# Side-chain edits in a minibinder against a SpaA-like domain

Target, a SpaA-like prealbumin fold domain-containing protein from the Parcubacteria group (possibly a single domain of it): MVKTVTNDNGGNNTIPDFHLSVNNGVVVTPVTSGVSTPVAAGNYTVSETGVSGYQATFGGACNVSGEVTLAPGDDKTCTIENNDLPANITLTKIIMNDSGGLIIDPTLFTMRVDGVLVPTGGSHAVTSNASHFITEDSKVGYHLVSITGTGCPASTSTPVVLNEGQAITCTITNSDDGGGL

Starting binder, 94 residues: SNLSNEELKEKFKEKLAPHLEKFKKYLGGDKKKLNILRQIVYALFVNAKDFSKGLTDEKALEDAIKKVEEVLPEFDIDPKKVRKMIREVIKEVQ

The predicted pose of the binder on its target:
Amino acid sequence: MVKTVTNDNGGNNTIPDFHLSVNNGVVVTPVTSGVSTPVAAGNYTVSETGVSGYQATFGGACNVSGEVTLAPGDDKTCTIENNDLPANITLTKIIMNDSGGLIIDPTLFTMRVDGVLVPTGGSHAVTSNASHFITEDSKVGYHLVSITGTGCPASTSTPVVLNEGQAITCTITNSDDGGGL
Amino acid sequence: SNLSNEELKEKFKEKLAPHLEKFKKYLGGDKKKLNILRQIVYALFVNAKDFSKGLTDEKALEDAIKKVEEVLPEFDIDPKKVRKMIREVIKEVQ
């Protein structure tokens, strides 16, 4: 069994973080990458546990479902690659006009993830396990009220760090200035 | 042969407007909450990149509705009623 881990979207897991086994429907046998493990002849399925947020691809002697058949005396090698999934941030703009403000079109407000423009309702892929910032450009007559949502930062100066494959939706709410400065 | 994405968005907005007006009763007549609801539906449903797919693909539709539903409790808006409204509007656009 030969395992690879590809971290091209900021993933930080390595080969030991994945727990490999082969299963003949009766016995689950732990295996180690690069180590031949003796098992009875039969039909085997490769499985892995321990980490989420990666896409698995099987190869070598295994079919695309991770299955292999062993006859007595066989020495077969399956390959498995885990490729990390990006994280995603979706932004929503809400405008409150409690003091007679006239802007009703949210597209007139510019929101950004790491400086990249994200329109309201738009999504932006980010690297996992790294700091990202949700910001907005200044708008005359309006101020930031809140940034909300599960997993979202509470301010434009607070970084957000997401796991592999994690997706969040953050709501950025502005209100018109109402004579309170 | 199909309407453009922009034409479908405008048709959806046209059909949505009377449904939003009827929805006001569930908000106690609160015009501010109604405007917030309209902004949420516009941002997360109408202006989504995959809007036209959401009109013909049930998985895409369900995913878009779930994004809307996640935001609504923050503003004290009933997600189940909004889901029903969106699906009724979708039937009128199709």
């Amino acid at each position: 069994m030969v395992k690879t881990v590809t971290n091209d979207n900021g993933g930080n897991n390595t080969i030991p973080d994945f727990h490999l086994s082969v299963n003949n429907g009766v016995v689950v046998t732990p295996v180690t990458s690069g180590v031949s493990t003796p098992v009875a002849a039969g039909n085997y399925t490769v499985s892995e546990t321990g980490v989420s947020g990666y896409q698995a691809t099987f190869g070598g002697a295994c079919n695309v479902s991770g299955e292999v058949t062993l006859a007595p005396g066989d020495d077969k090698t399956c390959t498995i690659e885990n490729n990390d999934l990006p994280a995603n941030i979706t932004l929503t703009k809400i405008i409150m006009n409690d003091s007679g403000g006239l802007i009703i079109d949210p597209t007139l407000f510019t929101m950004r993830v790491d400086g990249v423009l994200v329109p309201t309702g738009g999504s932006h892929a980010v690297t996992s396990n790294a700091s990202h910032f949700i910001t907005e450009d200044s708008k005359v007559g309006y101020h930031l009220v809140s940034i909300t949502g599960t997993g979202c930062p509470a301010s434009t100066s607070t970084p957000v760090v997401l796991n592999e494959g994690q997706a969040i939706t953050c709501t950025i709410t502005n209100s018109d200035d109402g004579g309170g400065l | 042969s199909n309407l453009s994405n922009e034409e479908l968005k405008e048709k959806f907005k046209e059909k949505l407007a009377p449904h939003l007006e009827k929805f006001k009763k569930y908000l106690g007549g609160d015009k501010k909450k109604l405007n917030i609801l309209r902004q949420i539906v516009y941002a997360l449903f109408v202006n989504a990149k995959d809007f036209s797919k959401g009109l013909t693909d049930e998985k895409a539709l369900e995913d878009a509705i779930k994004k809307v539903e996640e935001v609504l409790p923050e503003f004290d808006i009933d997600p189940k009623k909004v889901r029903k409204m969106i699906r009724e509007v979708i039937k009128e656009v199709q």

The site was a stretch of target β-strands rich in threonine and isoleucine, together with nearby loops. Binder helix 2 lay across target Ile94 and reached target Asp98 and Thr120, while binder helix 4 met target Ile94, Thr148 and Thr171. All structures and binding outcomes here were predicted, and none rested on an affinity measurement.

A script chose the edits, all in the binder. Each design was built on, and compared with, the best one so far, called the reference.

## Helix 2 and the target strands

The first design, p.Asn35Asp, was a better predicted binder than the starting sequence. Asparagine and aspartate both only grazed target Ile95. The edit added a negative charge with little change in shape, but the contacts did not explain the gain. This design became the reference.

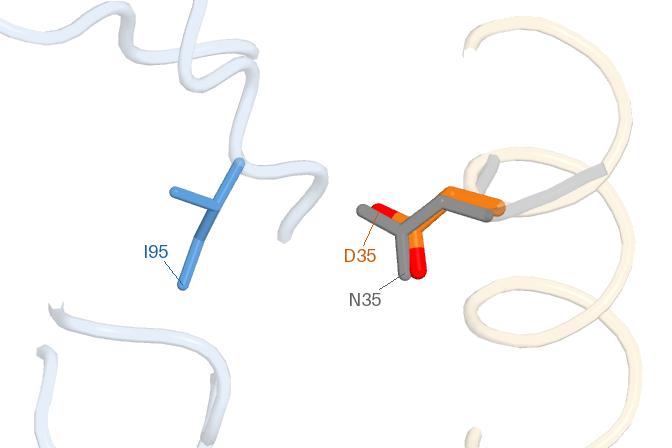
The p.Asn35Asp edit beside target Ile95, with the old side chain in gray, the new one in orange and target residues in blue. Only one of the repeated predictions is pictured each time, with dashes for its possible hydrogen bonds; the discussion ignores those that don't recur across predictions.

With p.Gln39Met, predicted binding was much weaker. Binder Gln39 had rested against target Ile94, Ile95 and Pro106 and formed a hydrogen bond with the Ile95 backbone, whereas the variant could not be placed reliably on the target. Methionine has a similar reach but no amide, so the likely cost was the lost backbone bond. Glutamine stayed.

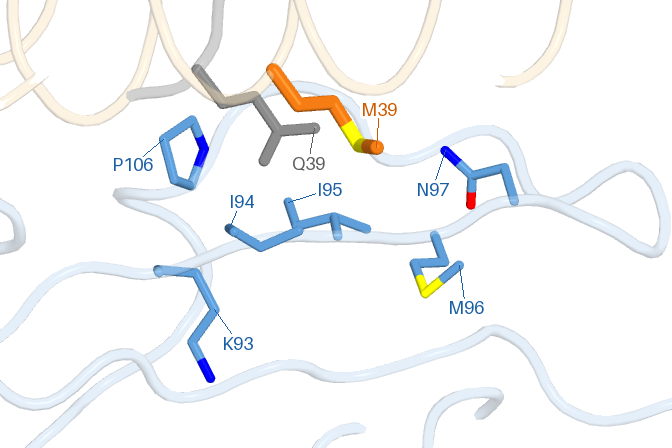
The p.Gln39Met edit with target Ile94, Ile95, Pro106 and neighboring residues.

The edit p.Leu44His was predicted to strengthen binding greatly. Leucine had leaned on target Thr169; histidine instead formed a hydrogen bond with target Thr92, and binder Glu70 gained one with Thr169. Threonine offers a hydroxyl as well as a methyl group, so this patch probably suited polar partners better than a purely hydrocarbon side chain. His44 was carried forward.

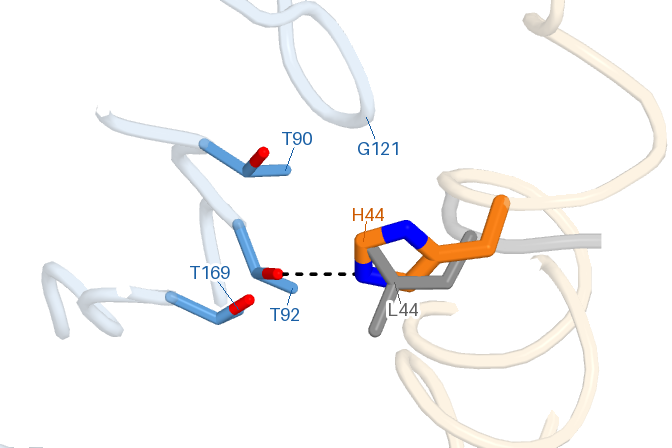
The p.Leu44His edit among target Thr90, Thr92, Gly121 and Thr169.

At the adjacent position, p.Ala43His was predicted to be strongly deleterious. The alanine methyl had sat against target Thr120, and with histidine there the model found no dependable binding arrangement. An imidazole ring probably needed more room than this close approach allowed. The edit was dropped.

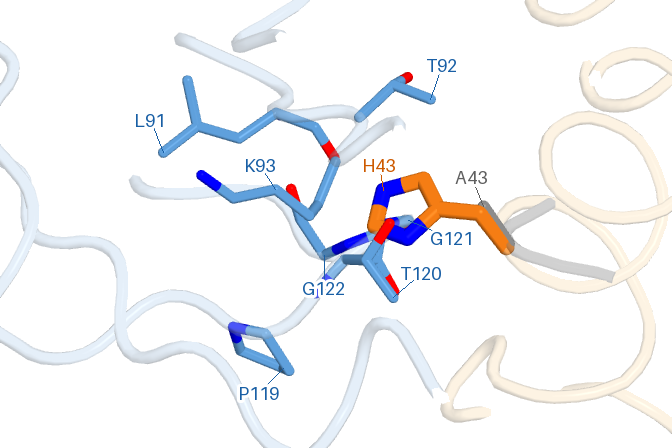
The p.Ala43His variant laid onto the earlier design's pose, near target Thr92, Thr120 and Gly121.

## The central contact and the outlying helices

In helix 1, p.Glu10Arg was predicted to be neutral. Neither side chain made lasting contact with the target, which may be why a full charge reversal mattered so little. The reference was unchanged.

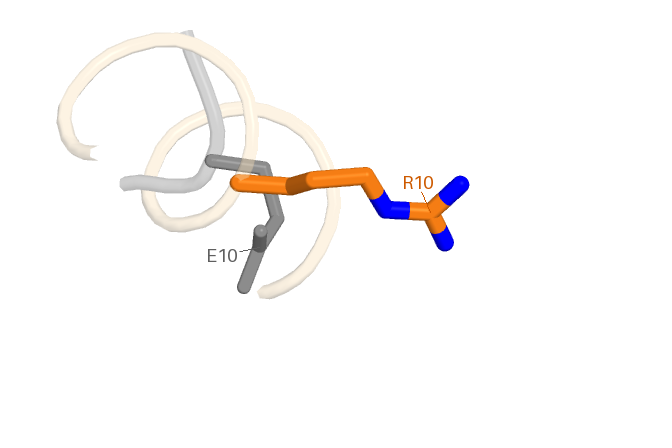
The p.Glu10Arg edit, with no target residue near enough to draw.

The design carrying p.Phe75Trp was a far poorer predicted binder. In helix 4, phenylalanine had covered both target Ile94 and Thr171, but tryptophan retained only Ile94. The larger indole apparently could not settle across the same surface, so more aromatic area did not mean a better fit. Phe75 was retained.

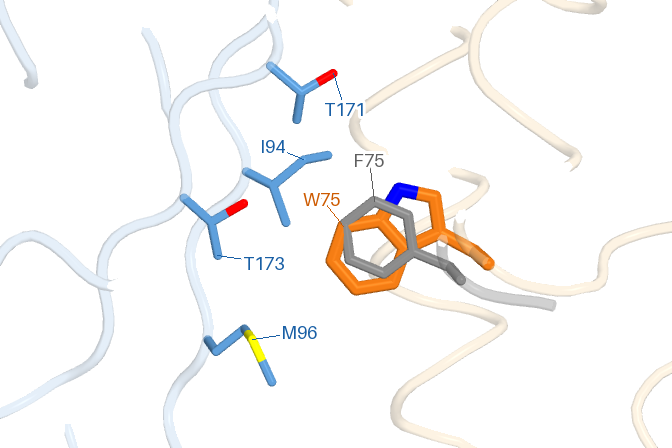
The p.Phe75Trp edit facing target Ile94, Met96, Thr171 and Thr173.

The edit p.Ala43Val was expected to hurt binding substantially. Valine kept alanine's contact with target Thr120 and also reached target Thr92. However, binder His44 lost its hydrogen bond to Thr92, and binder Gln39 lost touch with target Pro106. Together with the histidine result, this suggested that extra bulk at position 43 disturbed the seating of helix 2. Alanine remained.

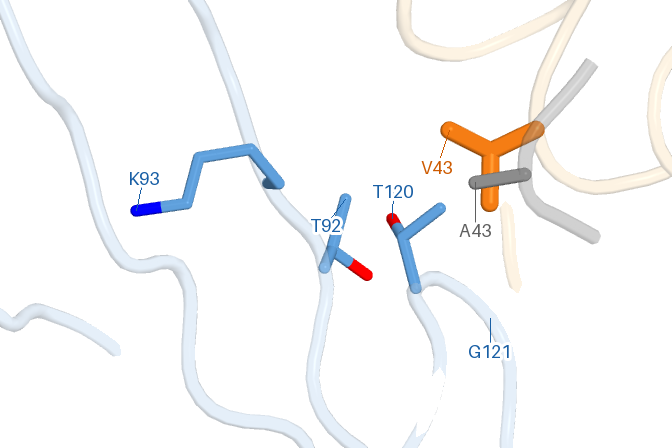
The p.Ala43Val edit beside target Thr92, Lys93, Thr120 and Gly121.

Predicted binding was essentially unchanged by p.Ile86Val in helix 5. Neither residue engaged the target steadily. Binder Val71 gained a contact with target Thr92, but without evident benefit, and the edit was not kept.

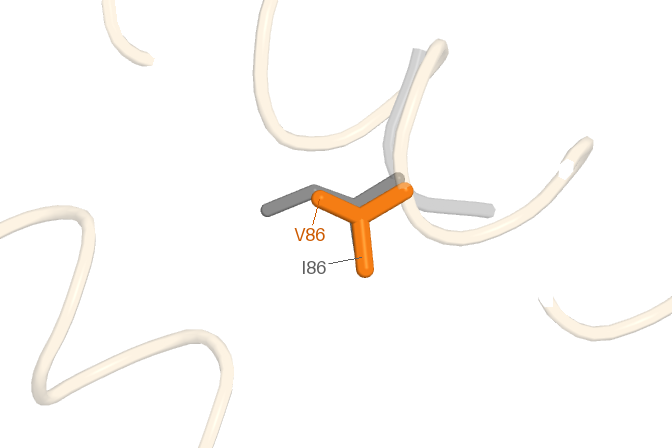
The p.Ile86Val edit, with no target residue within drawing range.

## Helix 4 and its surroundings

The paired edits p.Lys67Leu + p.Val71Ala were predicted to weaken binding. Leucine lay against target Thr90, as lysine had. Val71 had only brushed target Thr92, Thr169 and Thr171, whereas alanine sat against Thr92 and formed a backbone hydrogen bond to Thr171; binder Glu70 also settled against Thr169. Offsetting these gains, binder Glu74 lost its hydrogen bond to target Thr148, and binder Phe75 left target Ile94 and Thr171. Helix 4 may have shifted at the expense of more valuable contacts, though neither edit could be blamed individually. Both were discarded.

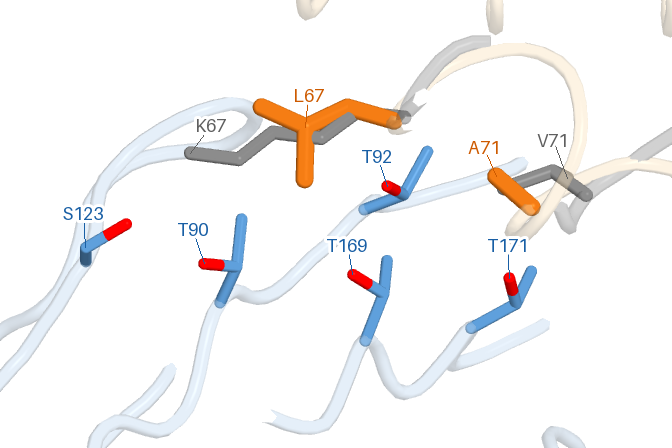
The p.Lys67Leu + p.Val71Ala edits with target Thr90, Thr92, Ser123, Thr169 and Thr171.

Another helix 1 charge reversal, p.Lys24Glu, was expected neither to help nor to hurt. Lysine and glutamate alike lacked a stable target contact, and the reference stood.

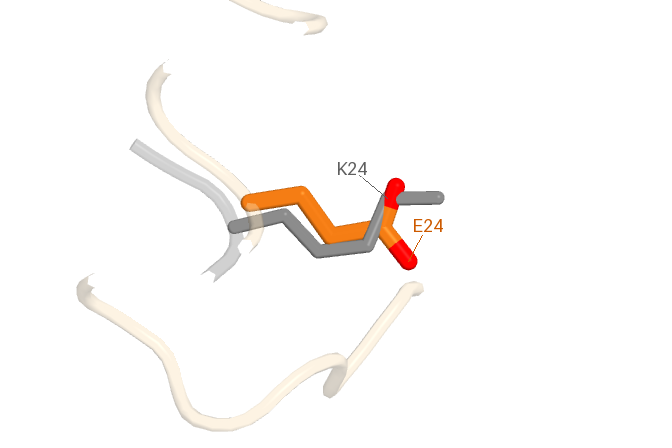
The p.Lys24Glu edit, with no target residue close enough to show.

For p.Ile40Leu + p.Ala43His, predicted binding was far weaker. In the reference, these helix 2 positions touched target Ile94 and Thr120, respectively, but the variant yielded no trustworthy complex. Because p.Ala43His alone had done the same, histidine was a sufficient explanation, and the effect of Leu40 remained unknown. Neither edit was adopted.

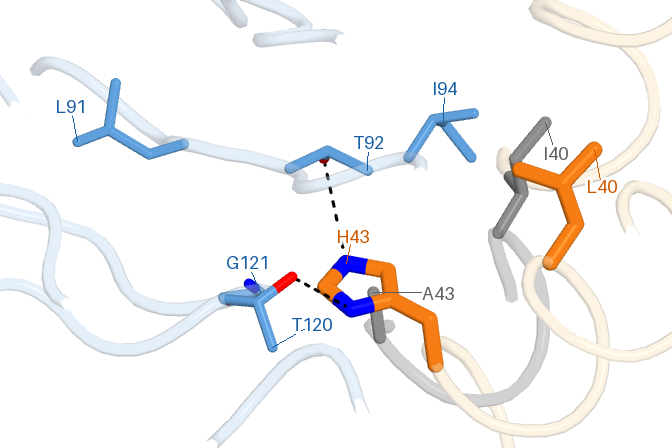
The p.Ile40Leu + p.Ala43His edits near target Thr92, Ile94, Thr120 and Gly121.

The edit p.Glu70Asp left predicted binding about the same. Aspartate, one methylene shorter, preserved the hydrogen bond to target Thr169, suggesting that either carboxylate could reach that hydroxyl. Binder Gln39 lost its close packing with target Ile95 at no apparent cost. Glu70 stayed in the reference.

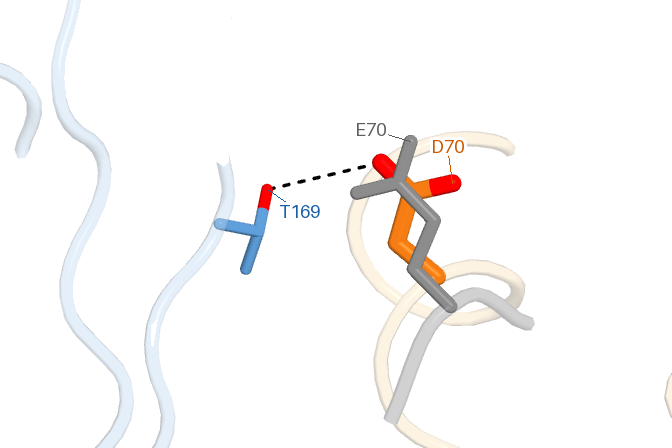
The p.Glu70Asp edit next to target Thr169.

Together, p.Glu69Val + p.Leu72Ala were predicted to be beneficial. Neither helix 4 position held a steady target contact before or after, and binder Gln39 and Ile40 actually lost packing with target Ile95 and Ile94, respectively. The contacts therefore did not account for the improvement. An indirect effect on how the binder's helices fitted together was possible, but the two contributions could not be separated. The pair entered the reference.

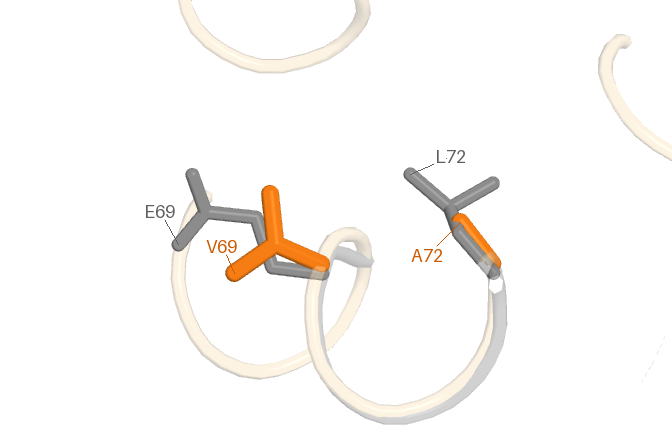
The p.Glu69Val + p.Leu72Ala edits, with no target residue near enough to appear.

## The flanks of the interface

On this background, p.Ile36Ser gave a poorer predicted binder. In helix 2, isoleucine had nestled against target Ile94, while serine only skimmed Ile94 and Met96. A small polar side chain presumably left this hydrophobic patch less well covered. Ile36 was kept.

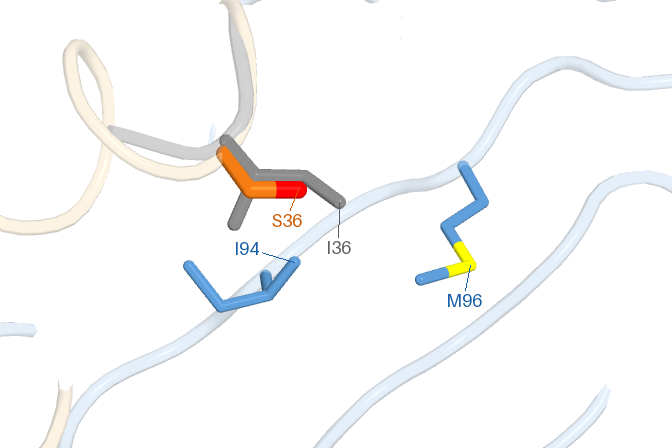
The p.Ile36Ser edit opposite target Ile94 and Met96.

Applied to the updated reference, p.Lys24Glu was again predicted to be neutral. The position still made no persistent target contact with either residue. Binder Gln39 regained its packing with target Ile95, to no clear effect, and Lys24 stayed.

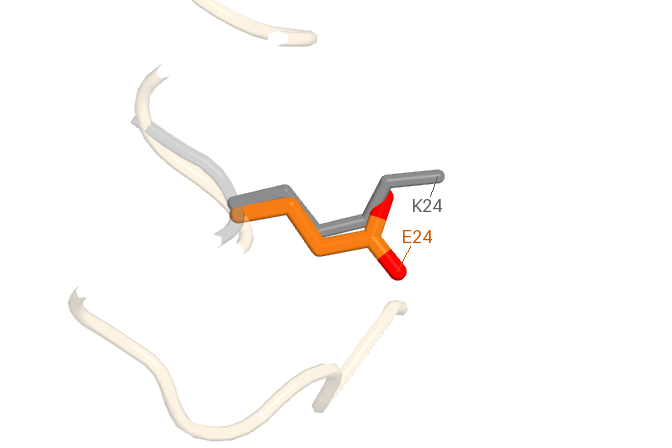
The p.Lys24Glu edit on the updated reference, with no target residue in drawing range.

The edit p.Glu74Asp was predicted to weaken binding sharply. Glutamate had lain against target Thr148 and formed hydrogen bonds with target Thr148 and Thr171; aspartate held no steady contact. Nearby, binder Lys67 lost target Thr90, and binder Phe75 lost target Ile94 and Met96. Gains on helix 2 did not compensate: binder Arg38 bonded to the backbone of target Ile104, and binder Gln39 and Ile40 met target Ile95 and Ile94. Unlike at position 70, the shorter carboxylate seemed unable to reach its partners, which probably loosened helix 4. The edit was rejected.

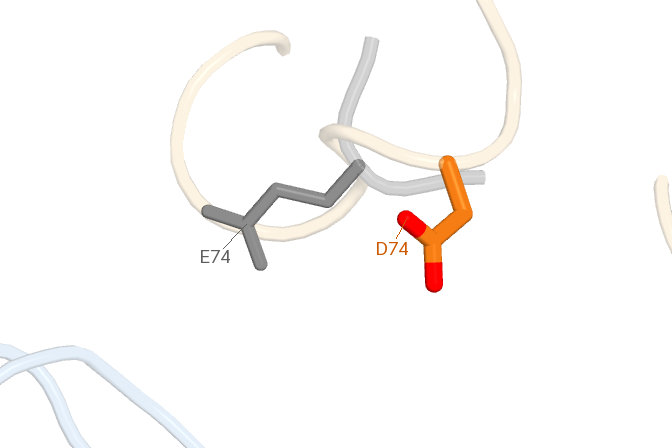
The p.Glu74Asp edit, with the old binder laid onto the new pose and no target residue close enough to draw.

## The resulting interface

The best design overall carried p.Asn35Asp + p.Leu44His + p.Glu69Val + p.Leu72Ala. It was a far better predicted binder than the starting sequence, and its interface was modelled with confidence.

Its sequence was: SNLSNEELKEKFKEKLAPHLEKFKKYLGGDKKKLDILRQIVYAHFVNAKDFSKGLTDEKALEDAIKKVVEVAPEFDIDPKKVRKMIREVIKEVQ

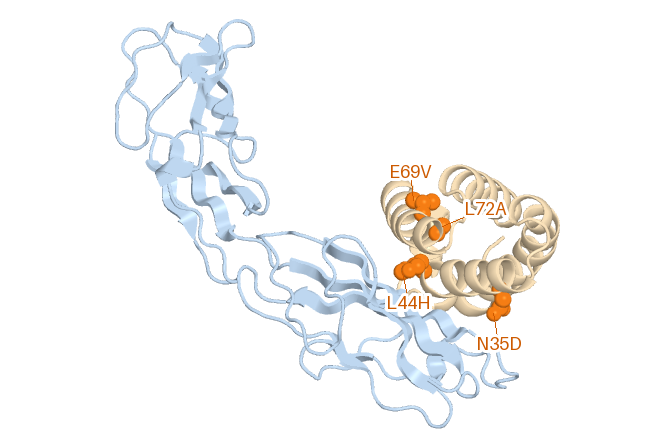
The whole final complex, with the target in pale blue, the binder in pale orange and side chains that differ from the start as orange spheres.

The predictions favored a binder that covered the hydrophobic patch at target Ile94 and offered hydrogen-bonding partners to the surrounding threonines. On binder helix 2, this meant a hydrophobic side chain such as isoleucine at position 36, a glutamine amide at 39 for the target Ile95 backbone, a small alanine at 43 against target Thr120, and histidine at 44 for target Thr92. Binder Lys32 also formed a salt bridge with target Asp98, although it was never varied.

On binder helix 4, the predictions favored phenylalanine at 75 over target Ile94, Met96 and Thr171, and the full length of glutamate at 74 for target Thr148 and Thr171. Either acidic residue served at 70, opposite target Thr169. Asp35 and the Val69 and Ala72 pair were also preferred, for reasons the contacts did not reveal, while the edits at binder positions 10, 24 and 86 made little difference.

The changes to avoid, according to the predictions, were added bulk at binder positions 43 or 75, loss of the amide at 39, a small polar residue at 36, a shorter acid at 74, and the combination of Leu67 with Ala71.